The target was a DUF3630 domain-containing protein from Alteromonadales. Its binding site combined helices, loops and a little strand, with a patch of hydrophobic side chains flanked by acidic ones.

Target sequence: MGFPSNYFGSVPAPKLIIYRRKAMLKWPVVVKYQRDVELFLLDNQTQWNEHHLIEAQPPELIIDSCGDCFQWHNNSWRISDDKIRLEHLVSLIRYYAQIEGHCCTAKLGAKDYQQAFEIIAYLNQQ

The starting design was a helical minibinder of 65 residues: GPTPEYLAEKQAFRYRVAAYKAAMKFYREFTPEQVIEMLRRRYPEATEENMRGIAGVVRRVMAAQ

Backbone model:
């Protein structure tokens, strides 16, 4: 239930802050731009640093390996709301595979985020 | 198979990647305009739209150095 921020001047006990696990971005991540079907798989921060300078527009979605959604703001990562629904990620993967020219994409599925990311990695290598 | 629009966007992206690499290679020795002109000569088939993307990346990347 935390709406915590050291920015708002609350003086919480330091050990409470230490006890809370920070949301950490888990590599690789998937990036999607508005009105673009392609899903870009990026393996690390260096690849992101290059990628966001190559693209002028901000991404529509940035999703980590665990399905958490992120934003890149003021040169830092910020976790957004809830995770992307797996079925939504699978629908994005199907569109991407279809545009790349793969057959039988309607049956393409993933049981978890790991499988979804493995499919994206395969598509990125084609 | 892939649509012509999708293929064009992939090619435009490849030009932007090339622009990034050239900017990083040459930012100490050349101006952005010189790098853009080098890329124009290297890719004579690039459209004006492609060259606008190239120029944008070169300027943005070199300003960040």
């Amino acid at each position: 239930m935390g709406f915590p921020s050291n920015y708002f001047g609350s003086v919480p006990a330091p050990k409470l802050i230490i006890y809370r696990r920070k949301a950490m971005l888990k590599w690789p991540v998937v990036v999607k731009y508005q009105r673009d079907v392609e899903l870009f798989l990026l393996d690390n921060q260096t690849q992101w640093n290059e990628h966001h300078l190559i693209e002028a527009q901000p991404p529509e979605l940035i999703i980590d390996s665990c399905g958490d959604c992120f934003q890149w703001h003021n040169n830092s990562w910020r976790i957004s709301d809830d995770k992307i629904r797996l079925e939504h990620l699978v629908s994005l993967i199907r569109y991407y595979a279809q545009i790349e020219g793969h057959c039988c994409t309607a049956k393409l599925g993933a049981k978890d985020y790991q499988q979804a990311f493995e499919i994206i990695a395969y598509l990125n290598q084609q | 198979g892939p649509t012509p629009e999708y293929l064009a966007e992939k090619q435009a992206f490849r030009y932007r990647v090339a622009a990034y690499k050239a900017a990083m290679k040459f930012y100490r020795e050349f101006t952005p305009e010189q790098v853009i002109e080098m890329l124009r000569r290297r890719y004579p088939e690039a459209t004006e739209e492609n060259m606008r993307g190239i120029a944008g990346v070169v300027r943005r990347v070199m300003a960040a150095q």

All structures and binding effects described here were computed, not measured.

In the starting model, the binder's first helix supplied most of the interface. Its Phe13, Val17 and Tyr20 gathered around target Ile54, joined by Val57 and Arg60 from the third helix. Binder Lys10 and Arg16 formed salt bridges to target Glu100 and Glu55, respectively, while binder Pro2 and Tyr6 also lay against Glu100. Each step applied one or more swaps to the working design, the best sequence up to that point, and was compared with it.

Step 1, Val17→Ile + Tyr20→Arg + Arg60→Asn, gave a poorer predicted binder. All the original residues had touched target Ile54, with Arg60 hydrogen bonding to the backbone there and at Leu53. The variant could not be placed reliably, so its contacts were unknown and no single swap could be blamed.

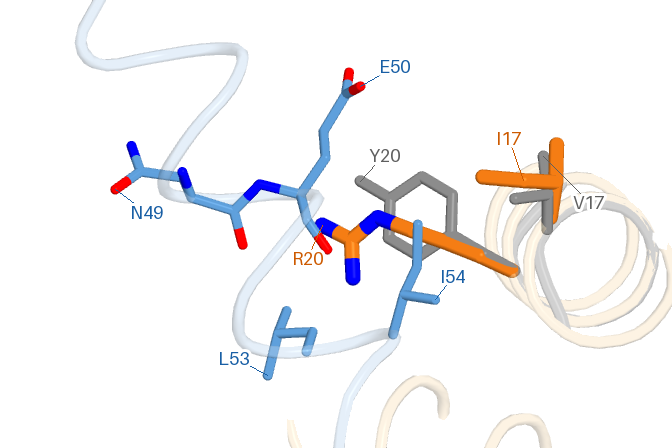
Tyr20→Arg and Val17→Ile overlaid on the earlier pose, with old side chains in gray, new ones in orange, and target Asn49, Glu50, Leu53 and Ile54 in blue. These views use one predicted model apiece and draw its polar contacts as dashes; only those that persist from model to model count as bonds in the text.

In step 2, Pro2→Lys + Lys10→Glu + Arg16→Ser underperformed in silico. No dependable complex emerged. The swaps removed the binder's salt-bridging side chains and put a negative charge where Lys10 had met target Glu100, plausibly a bad match for an acidic surface.

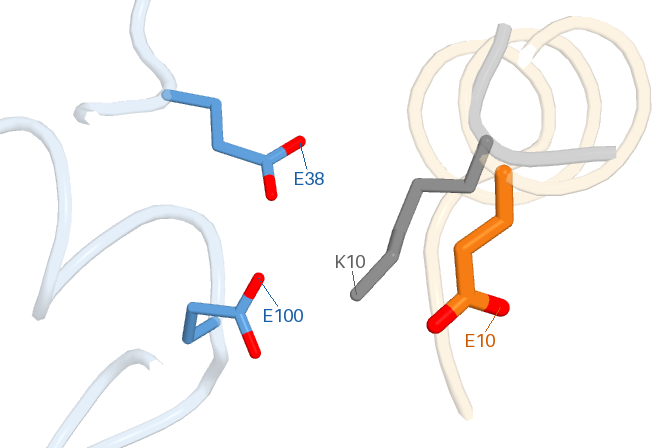
Lys10→Glu overlaid on the earlier pose, with target Glu38 and Glu100.

Step 3 tried Tyr20→Phe alone, and the predicted effect was negative. The tyrosine had rested against target Glu50, Leu53 and Ile54. Phenylalanine lacks only the hydroxyl, yet the binding mode became uncertain, which the original contacts did not readily explain.

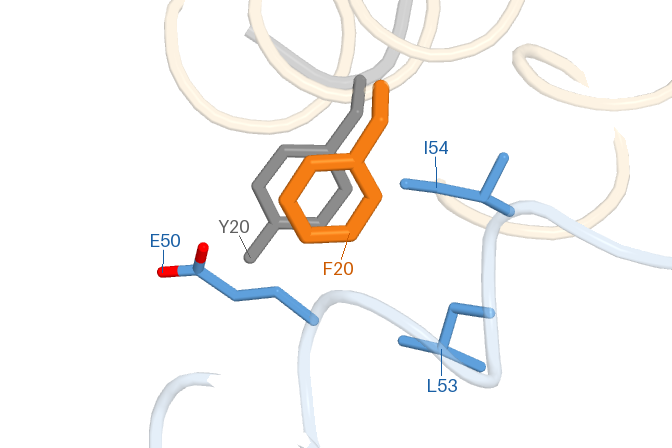
Tyr20→Phe with target Glu50, Leu53 and Ile54.

Arg16→Leu, in step 4, was expected to hurt. Leucine cannot replace the arginine's salt bridge to target Glu55, which may be why the variant found no clear position on the target.

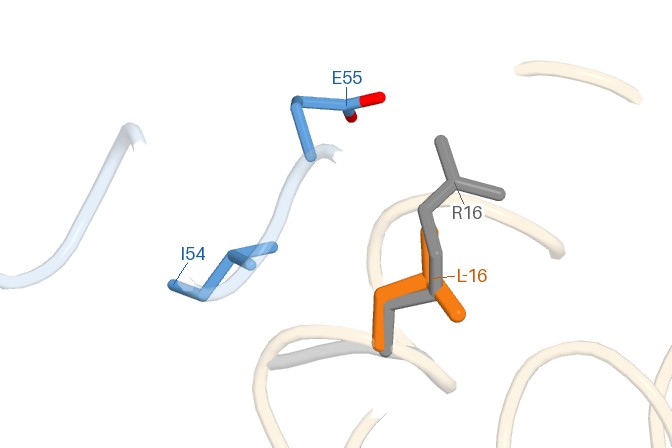
Arg16→Leu superimposed on the earlier pose, beside target Ile54 and Glu55.

With Tyr20→Lys, step 5 came out behind in the prediction. Lysine could in principle pair with target Glu50, but no trustworthy structure supported that. A flexible, charged chain was probably a poor substitute for a ring covering target Leu53 and Ile54.

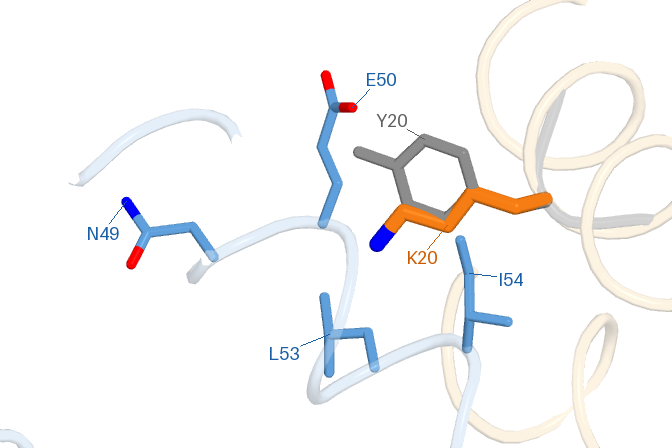
Tyr20→Lys laid onto the earlier pose, with target Asn49, Glu50, Leu53 and Ile54.

Step 6, Phe13→Leu, produced a poorer predicted binder. The phenylalanine had nestled among target Phe40, His51, Ile54 and Glu55, whereas the leucine's placement was unresolved. Hydrophobicity alone was apparently not enough here, perhaps because a flat ring fit more easily than a branched chain.

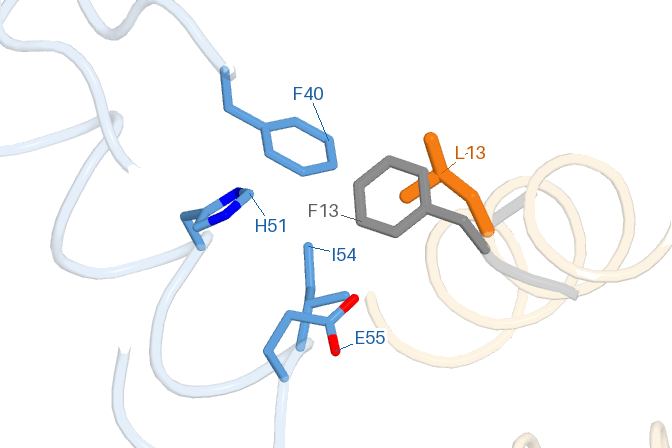
Phe13→Leu overlaid on the earlier pose, among target Phe40, His51, Ile54 and Glu55.

In step 7, Lys10→Asn underperformed in silico. Shorter and neutral, asparagine could not reproduce the salt bridge to target Glu100. That was a likely cause, though there was no reliable complex to inspect.

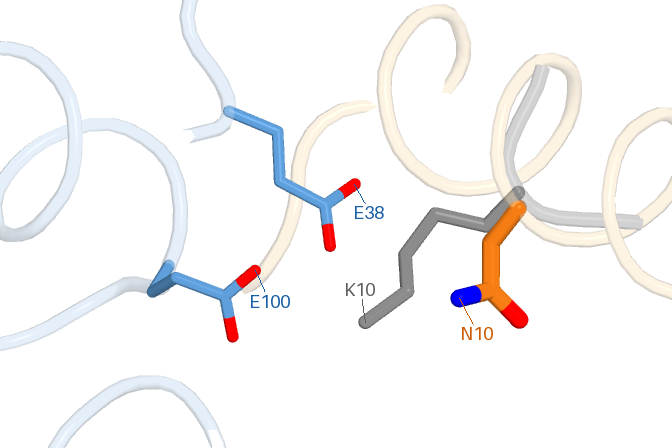
Lys10→Asn superimposed on the earlier pose, with target Glu38 and Glu100.

Step 8 made the swap Phe13→His and came out far ahead in the prediction. Histidine kept the contact with target Phe40, gave up packing against His51, Ile54 and Glu55, and instead hydrogen bonded to Glu55. Binder Lys10 also gained a salt bridge to target Glu38. A ring that can donate a hydrogen bond seemed well suited to a spot between an aromatic side chain and a carboxylate. This variant became the working design.

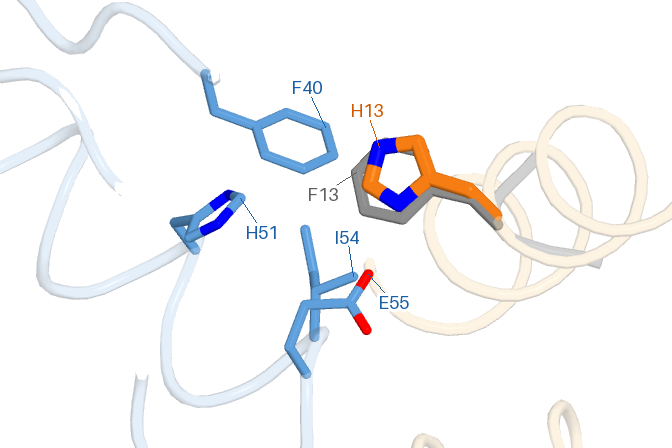
Phe13→His among target Phe40, His51, Ile54 and Glu55.

For step 9, Pro2→Phe + Tyr6→Val + Lys10→Arg, the predicted effect was strongly negative. All these binder positions had met target Glu100, and Tyr6 had both hydrogen bonded to it and leaned on target Ile99. Valine has neither that reach nor a hydroxyl. With the pose uncertain, however, losing the loop proline or reshaping Lys10's salt bridges could have mattered as much.

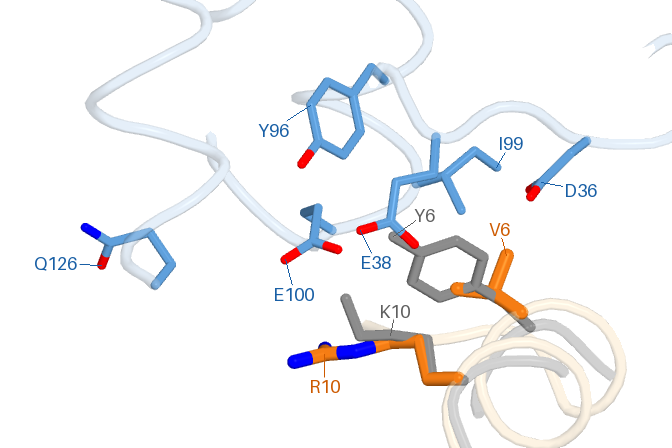
Tyr6→Val and Lys10→Arg laid onto the earlier pose, with target Asp36, Glu38, Tyr96, Ile99, Glu100 and Gln126.

Pro2→Leu + Val17→Ile + Tyr20→Trp, in step 10, gave a far poorer predicted binder. No convincing arrangement was found. Enlarging both Val17 and Tyr20 may have crowded target Ile54, though the effect of replacing Pro2 beside target Glu100 could not be separated out.

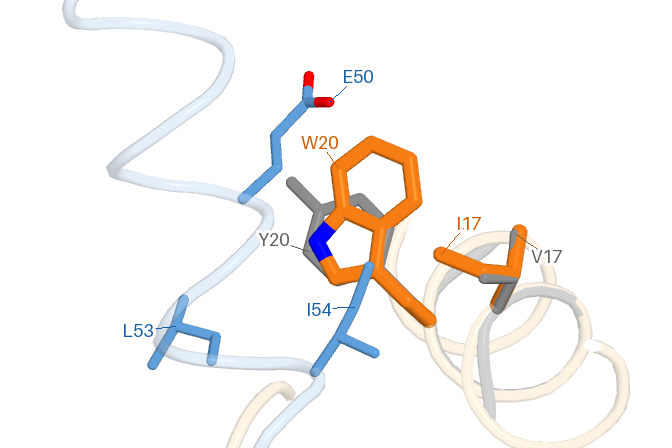
Tyr20→Trp and Val17→Ile overlaid on the earlier pose, with target Glu50, Leu53 and Ile54.

Step 11 combined Glu9→Lys + Tyr20→Phe + Glu49→Asp and outperformed the working design in silico. On the binder's first helix, Glu9 had sat near the like charge of target Asp36. Lys9 packed against that residue and formed salt bridges to it and to target Glu38, while binder Lys10 lost its own bridge to Glu38. Phe20 still touched target Glu50 and Ile54 but no longer Leu53, and binder position 49 made no lasting contact before or after.

Turning repulsion into attraction was the most plausible explanation, especially as Tyr20→Phe alone had been unfavorable in the starting design. Still, no variant isolated Glu9→Lys. All three swaps were carried forward.

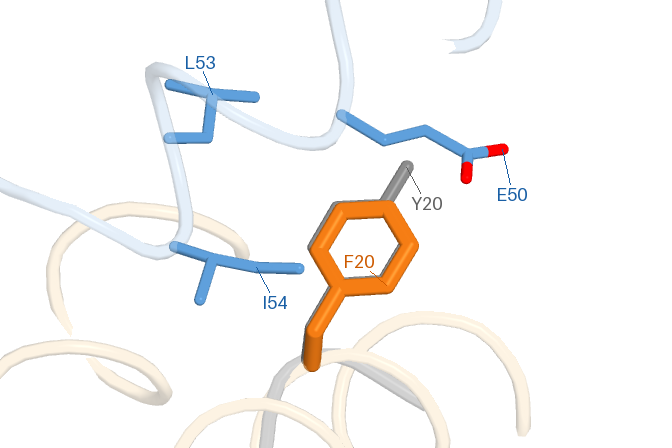
Tyr20→Phe beside target Glu50, Leu53 and Ile54.

Step 12, Asn50→Asp, left the prediction about level. Neither side chain at this third-helix position engaged the target consistently, and the swap was not kept.

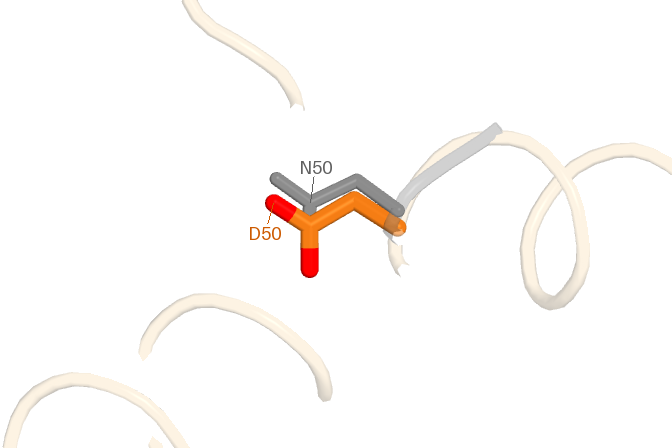
Asn50→Asp, with no target residue close enough to draw.

In step 13, Tyr15→Asn was expected to help. Neither residue at this first-helix position held a stable contact with the target, but the interface shifted elsewhere. Binder His13 now packed against target Glu55, and binder Val61 against target Leu53. Meanwhile Lys9 lost its bridge to target Glu38, and Arg60 its hydrogen bond to the backbone of target Ile54. These mixed changes did not clearly explain the gain, which may have been indirect. Asn15 joined the working design.

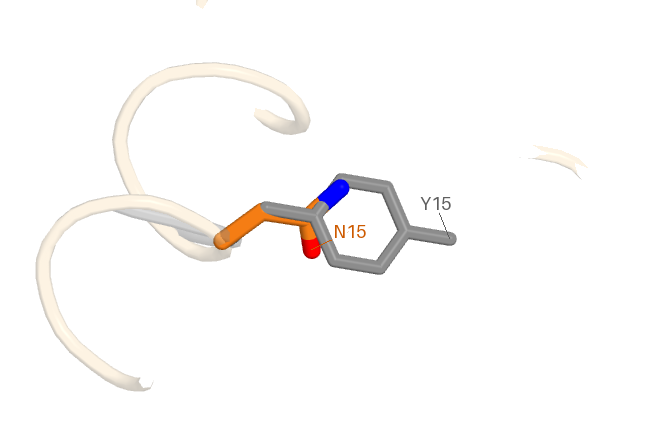
Tyr15→Asn, with no target residue near enough to show.

Arg42→Lys, in step 14, was roughly neutral in silico. It preserved the charge at a second-helix position with no persistent target contact in either form, and the working design kept its arginine.

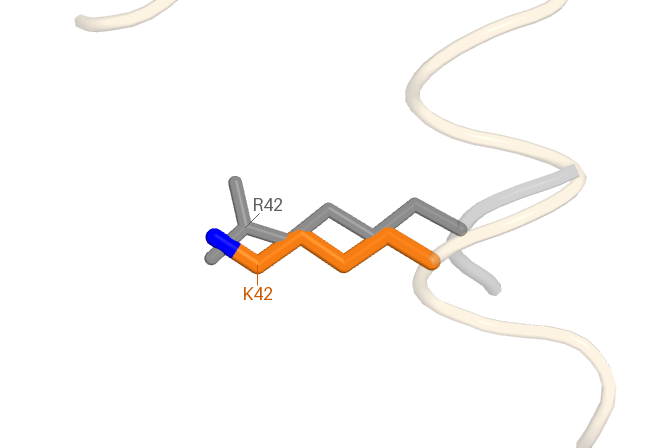
Arg42→Lys, with no target residue within drawing range.

Step 15 tried Phe20→Trp and came out far behind in the prediction. Phenylalanine had fit against target Glu50 and Ile54, while the tryptophan variant had no well-defined binding mode. The larger ring was probably too bulky, a reading also consistent with step 10.

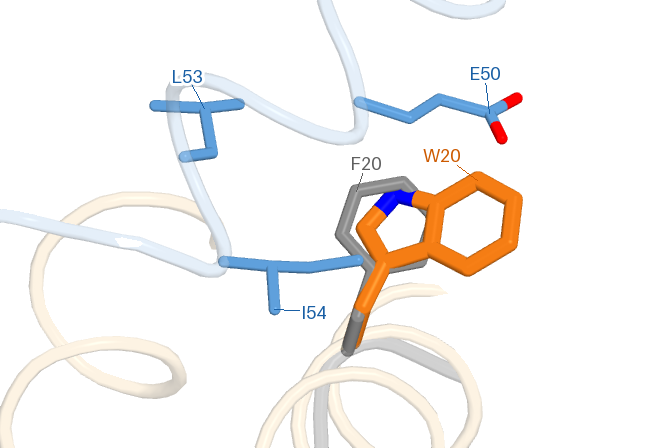
Phe20→Trp superimposed on the earlier pose, with target Glu50, Leu53 and Ile54.

In step 16, Lys10→Gln + Arg16→His + Val57→Gln had a large negative predicted effect. The swaps took away the charged partners of target Glu100 and Glu55 and put a polar group where valine had touched target Ile54. Any of these might explain why no credible complex was found.

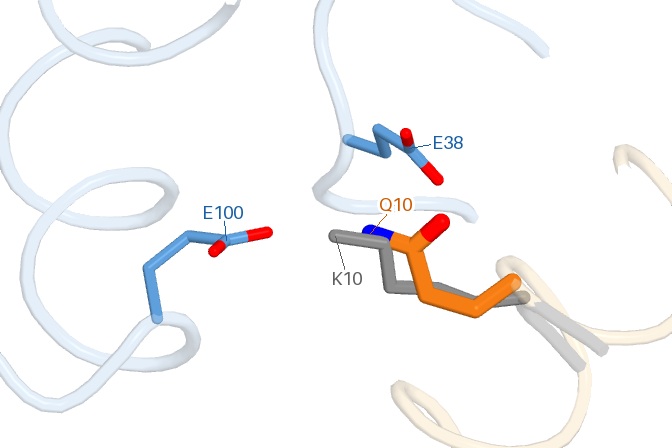
Lys10→Gln laid onto the earlier pose, with target Glu38 and Glu100.

The best design overall came from step 13 and carried Glu9→Lys + Phe13→His + Tyr15→Asn + Tyr20→Phe + Glu49→Asp. It was a far better predicted binder than the start, with a confidently modelled interface.

Final sequence: GPTPEYLAKKQAHRNRVAAFKAAMKFYREFTPEQVIEMLRRRYPEATEDNMRGIAGVVRRVMAAQ

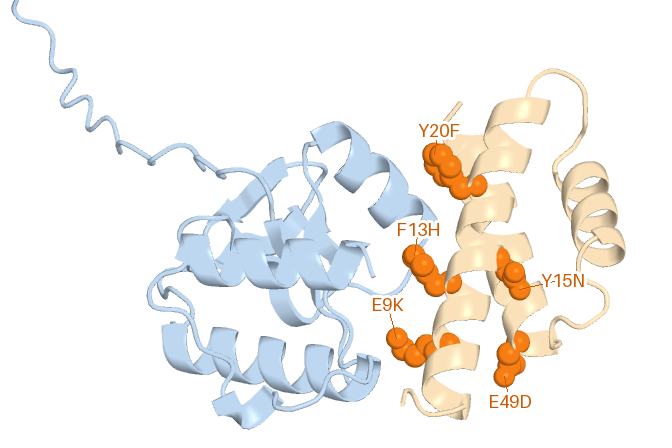
The whole final complex, with the target in pale blue, the binder in pale orange and side chains that differ from the start as orange spheres.

Against this target, the predictions favored positive charges facing the acidic residues: binder Lys9 with target Asp36, Lys10 with Glu100, and Arg16 with Glu55. At binder position 13 they favored histidine, a polar ring that could both touch target Phe40 and hydrogen bond to Glu55. Away from the interface, they preferred asparagine to tyrosine at binder position 15, for unclear reasons.

Around target Leu53 and Ile54, the favored design used hydrophobic side chains of modest size, with valines at 17, 57 and 61 and a single aromatic ring at 20. It also retained Pro2 and Tyr6 against target Glu100 and Arg60 on the backbone of target Leu53, although neither these residues nor the valines were tested individually. The changes to avoid, according to the predictions, were removing the positive charge at binder position 10 or 16, putting leucine at 13, and putting lysine or tryptophan at 20.